The target is ribonuclease 3 from Campylobacter jejuni subsp. jejuni serotype O:6.

Target sequence: MKNIEKLEQSLTYEFKDKNLLIHALTHKSFKKSYNNERLEFLGDAVLDLVVGEYLFHKFAKDAEGDLSKLRAALVNEKSFAKIANSLNLGDFIFMSVAEENNGGKEKPSILSDALEAIIGAIHLEAGFEFAKTIALRLIEKNFPQIDAKILIKDYKTKLQEITQGKIGQTPQYETVRAFGPDHLKQFEIALMLDGKELARAIAGSKKEAQQMAAKIALEKLGAL

Starting minibinder: QTEAEDNLDVAKIFYRLASGLLEEARRKFEAGETSQEVVEEMEEGLRIAAGALTEAKEELRLAQ

Every structure and every change in binding described here comes from computation, not from measurement.

## Mutant 1: M42R

Once M42R is introduced, the design is predicted to become a tighter binder. M42, in the binder's second helix, only grazes target G222, in the loop at the end of the target chain. R42 donates a hydrogen bond to the G222 backbone and rests against target A223. Arginine suits exposed backbone, having both a long reach and a polar tip, and this probably explains the gain, which comes even though binder F14 loses touch with target A217. The mutant becomes the working design.

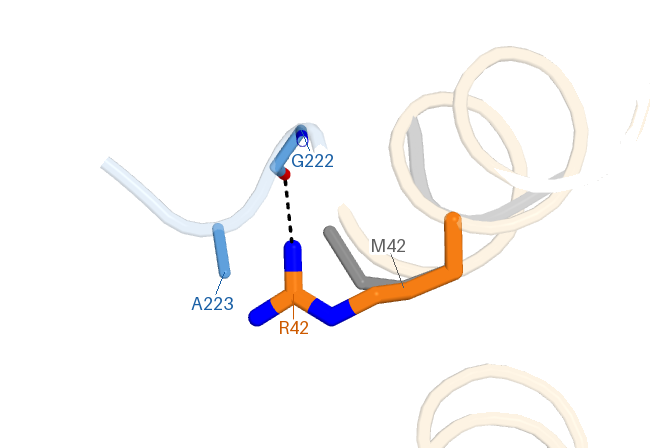
M42R beside target G222 and A223, with the old side chain in gray, the new one in orange and target residues in blue. Throughout, dashed lines are the polar contacts of just the one model drawn; only those that persist from model to model count as bonds in the text.

## Mutant 2: D6Y

Following D6Y, the target is expected to be bound better than by the working design. D6, in the first helix, forms a salt bridge with K196 on a target strand. Y6 gives that up, lies against the lysine and hydrogen-bonds to the backbone of target E197, while binder V10 also comes into contact with K196. A lysine offers a hydrocarbon stem as well as a charge, and covering it while bonding to nearby backbone seems worth more than the lost ion pair. D6Y is carried forward.

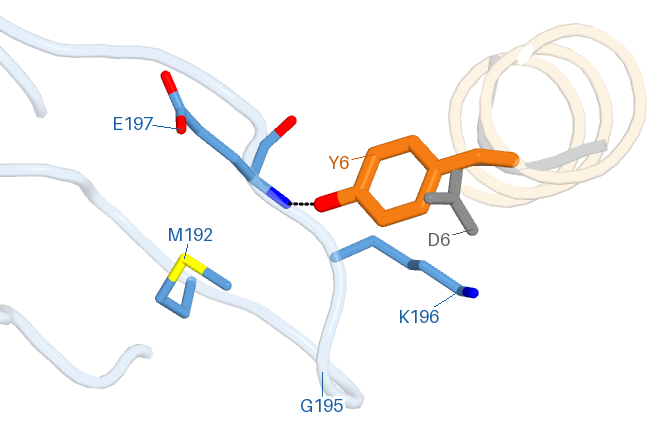
D6Y with target M192, G195, K196 and E197.

## Mutant 3: R42N

The short version for R42N: likely worse binding. The arginine's hydrogen bond to target G222 and its contact with A223 both disappear, and N42 finds no lasting partner. Asparagine can also donate hydrogen bonds, but is presumably too short to do so from here. A close approach of like charges, binder R27 and target K166, also goes, without rescuing the mutant. R42 stays.

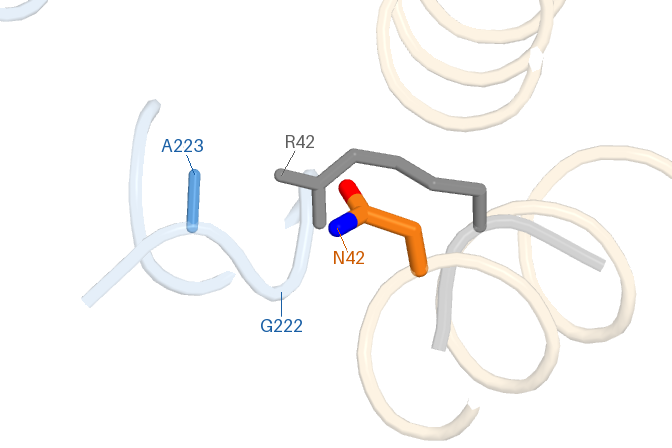
R42N with target G222 and A223.

## Mutant 4: V10I and F14I

If we introduce V10I and F14I, we can expect much looser binding. In the working design, these first-helix residues touch the target, V10 at K196 and F14 at L198, K220 and L221. The mutant cannot be placed reliably on the target, so its contacts are unknown. Losing the aromatic ring is a plausible cause, but this pair alone cannot separate the substitutions. Neither is kept.

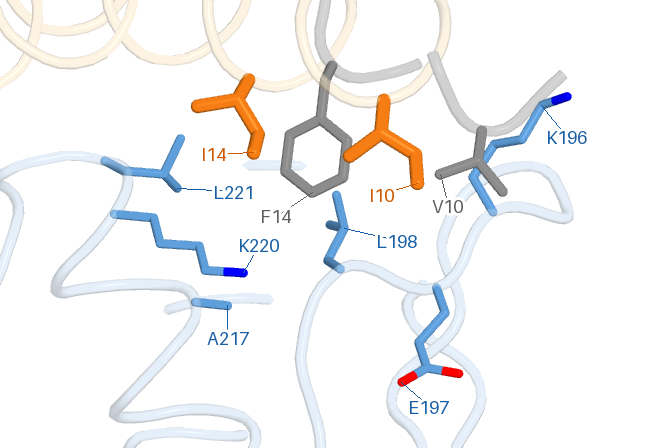
V10I and F14I with target K196, E197, L198, A217, K220 and L221.

## Mutant 5: G45A

For G45A, the predicted call is essentially no effect on binding. G45, in the second helix, lies at the fringe of target L221 and G222. A45 brushes these and K220 as well, but none firmly. There appears to be room for a methyl group, though little reward for it in this setting. The working design keeps its glycine.

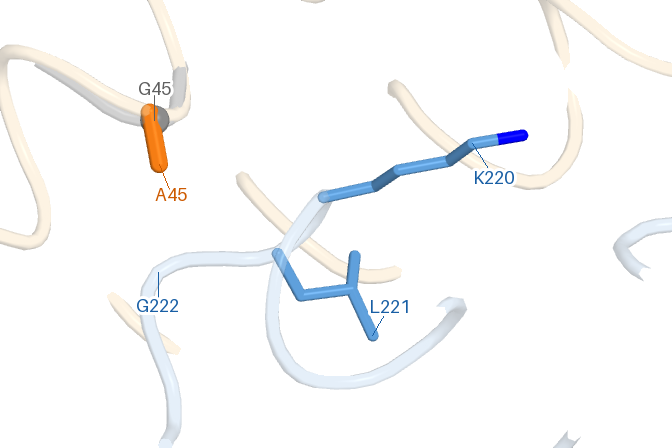
G45A with target K220, L221 and G222, the old binder laid onto the new pose.

## Mutant 6: F14I

As a result of F14I, predicted affinity decreases sharply. F14 spans from L198, on a target strand, to K220 and L221, on a target helix. I14 retains the helix contacts but loses L198. Both side chains are hydrophobic, so the likely difference is shape, with the shorter, branched isoleucine unable to bridge the site. This substitution could by itself account for the loss in mutant 4, and it is discarded.

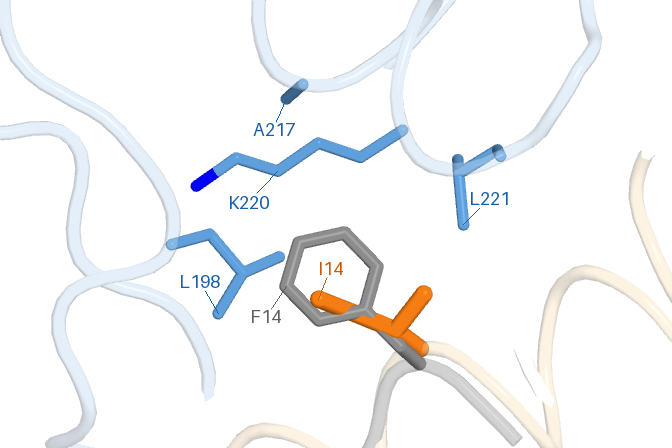
F14I with target L198, A217, K220 and L221.

## Mutant 7: E24Y

With E24Y in place, the design is modelled as a far weaker binder. E24, in the first helix, lies along target K166 and forms a salt bridge with it, whereas Y24 hardly meets the lysine. Trading an acid for tyrosine paid at position 6, but there the ring made new contacts. Here nothing replaces the ion pair, which probably explains the cost. E24 remains.

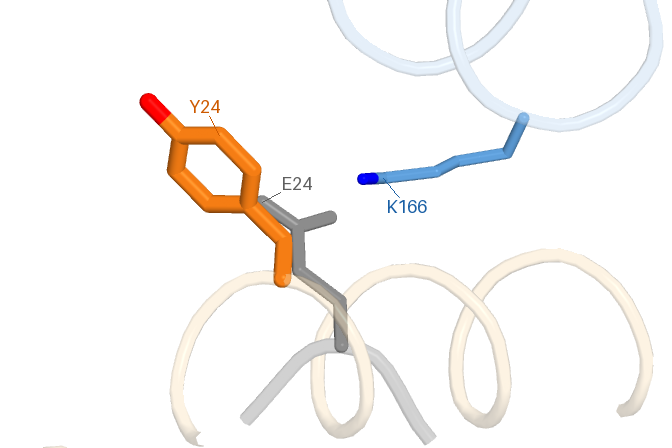
E24Y with target K166.

## Mutant 8: I13R and G20Y

Following I13R and G20Y, the target is predicted to be bound far worse than by the working design. Both sites are in the first helix, where I13 sits against target K196 and L198, and G20 just reaches target K166. No trustworthy binding arrangement emerges for the mutant. Arginine would bring positive charge next to a lysine and a leucine, and tyrosine would add bulk where there was no side chain. Either could be responsible, and both are dropped.

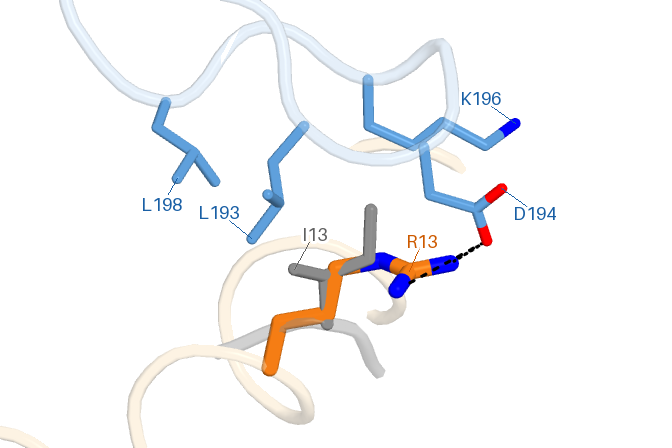
I13R with target L193, D194, K196 and L198.

## Mutant 9: Q1E and G20Y

In brief, for Q1E with G20Y: likely much worse binding. At the binder's N-terminus, the hydrogen bond from Q1 to target K196 becomes a salt bridge from E1. Y20 settles against target K166 and I167, where glycine made only slight contact. These interactions look favorable and do not explain the loss. G20Y is shared with mutant 8, which casts suspicion on bulk at this position, but it is never tested alone. The working design is unchanged.

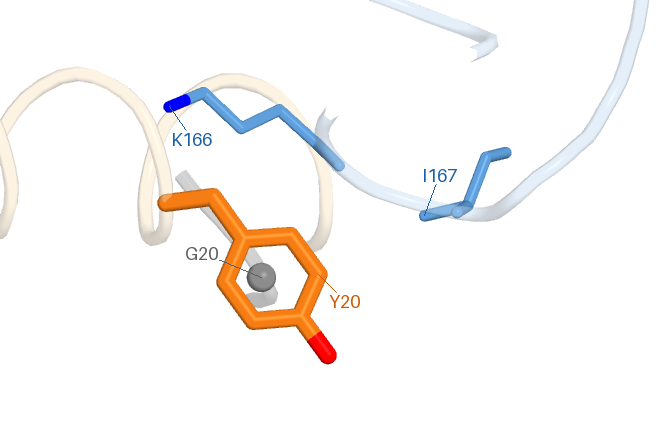
G20Y with target K166 and I167.

## Mutant 10: Y6F and I13N

If we introduce Y6F and I13N, the forecast is far looser binding. Phenylalanine lacks the hydroxyl with which Y6 can bond to the backbone of target E197. Asparagine puts a small polar group where I13 meets target K196 and L198. The mutant's placement is too uncertain to show new contacts, and the blame cannot be divided, although both mutants that make position 13 polar fare badly. Y6 and I13 are retained.

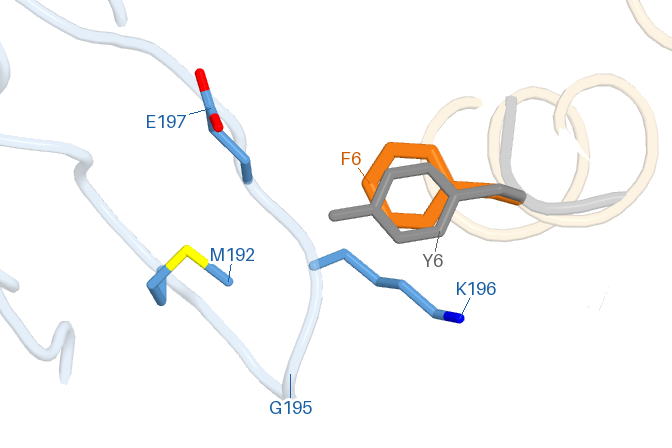
Y6F with target M192, G195, K196 and E197, the mutant laid onto the earlier design's pose.

## Mutant 11: E24H

The prediction for E24H is that it greatly reduces binding. Like tyrosine, histidine only skims target K166, losing both the salt bridge and the close fit of the glutamate. Since rings of different size give the same result, the likely requirement is a negative charge on a flexible side chain. E24 is again kept.

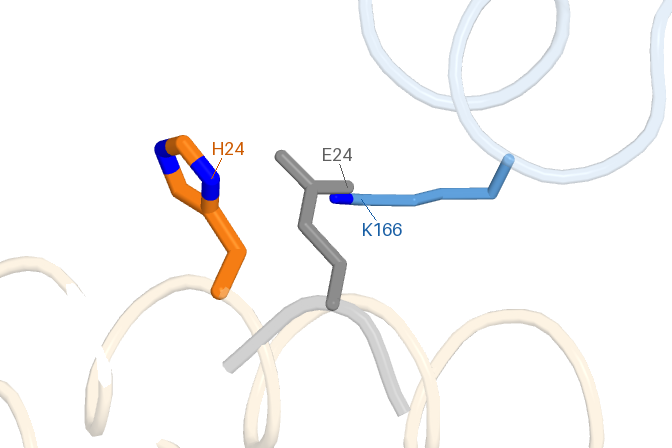
E24H with target K166.

## Mutant 12: F14W and G45A

As a result of F14W and G45A, computed affinity increases. W14 preserves the phenylalanine's contacts with target L198, K220 and L221 and extends to A217. A45 now sits firmly against L221, which the glycine only grazed, and binder I13 gains target L193.

G45A alone made little difference, so the larger ring, filling more of this mostly nonpolar site, is the likelier source of the gain. F14W is not tested alone, however, and the firmer alanine contact leaves open that the two cooperate. Both enter the working design.

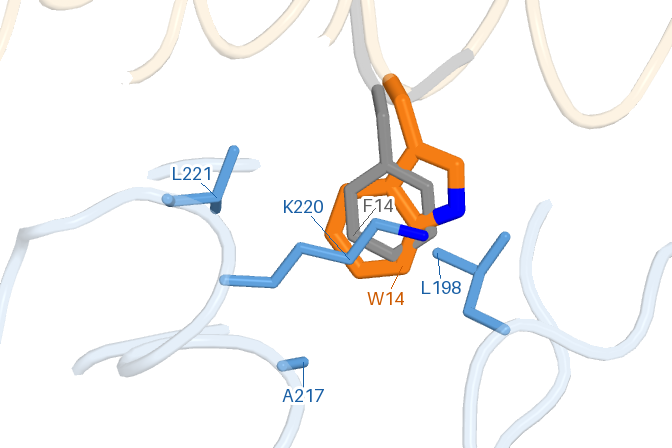
F14W with target L198, A217, K220 and L221.

## Mutant 13: V10I and E41V

Once V10I and E41V are introduced, the design is predicted to be neither a tighter nor a weaker binder. I10 touches target K196 just as valine does. In the second helix, V41 makes closer contact with target G222 than the glutamate did, though a glycine offers little surface to bury. Unless opposing effects cancel, both positions tolerate these changes. Neither is adopted.

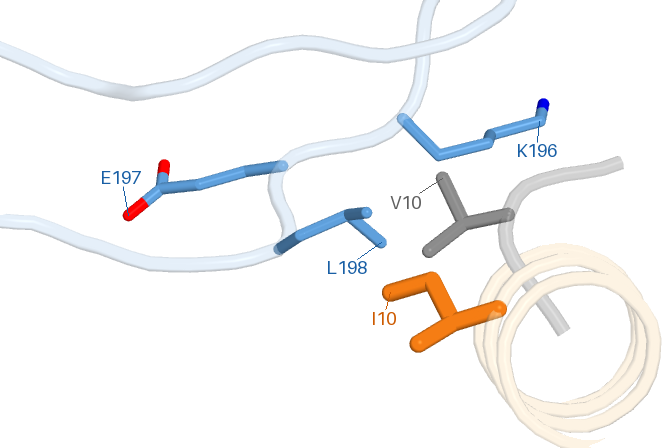
V10I with target K196, E197 and L198.

## Mutant 14: R42I

Following R42I, the target should be bound about as well as by the working design, according to the prediction. I42 loses the hydrogen bond to target G222 and the contact with A223, and only brushes L221 and G222. The contacts do not explain why this costs so little when asparagine was worse and arginine improved on methionine. W14 and A45 are now present and may make the hydrogen bond less important. R42 is retained.

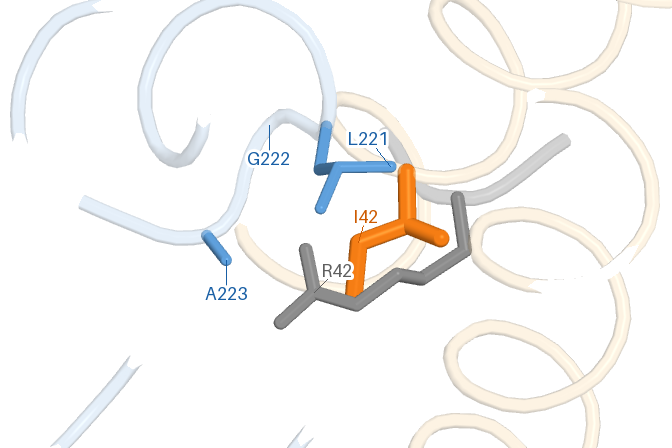
R42I with target L221, G222 and A223.

## Mutant 15: R16E

The short version for R16E: likely no change in binding. In the first helix, R16 and E16 both lean against target I167. The contact presumably uses the hydrocarbon portion that the two side chains share, so reversing the charge matters little. R16 stays.

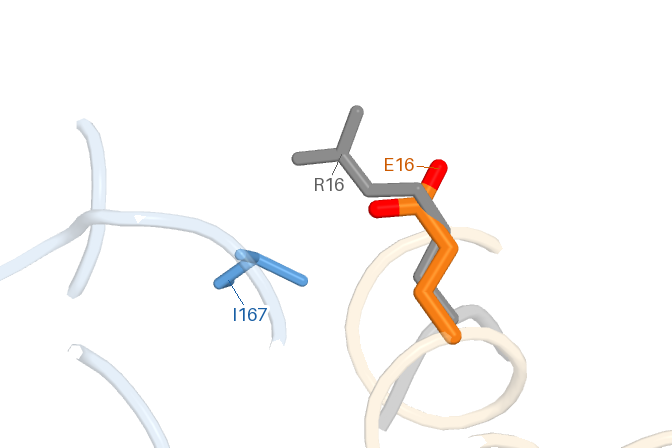
R16E with target I167.

## What the target asks of a binder

The best design is mutant 12, which carries D6Y, F14W, M42R and G45A. It is predicted to bind far better than the starting design, with a confidently modelled interface.

Final sequence: QTEAEYNLDVAKIWYRLASGLLEEARRKFEAGETSQEVVEEREEALRIAAGALTEAKEELRLAQ

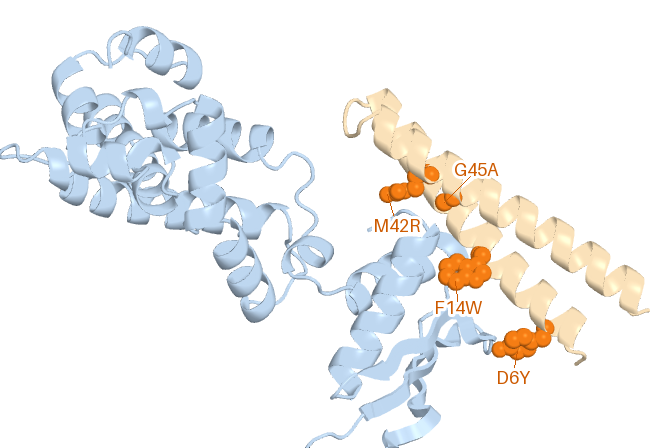
The whole final complex, with the target in pale blue, the binder in pale orange and the side chains that differ from the start as orange spheres.

The predictions favor a hydrophobic face on the binder's first helix, centered on a large aromatic residue at position 14 that spans target L198, A217, K220 and L221. Beside it, I13 covers target L193, K196 and L198. Binder L17 and L21, though never varied, continue the face across target I162, T163, I167 and L221.

At either end, the target's lysines call for different partners. K166 is best served by glutamate at binder position 24. K196 favors tyrosine over aspartate at position 6, while binder D9 still supplies a salt bridge. On the second helix, arginine at 42 reaches the target's terminal backbone, although isoleucine does about as well in the final setting, and alanine fits at 45. Positions 10, 16 and 41 appear tolerant of the changes tried.

The predictions argue against isoleucine at 14, tyrosine or histidine at 24, and asparagine at 42. Polar residues at 13 and bulk at 20 are also suspect, though that evidence comes only from paired substitutions.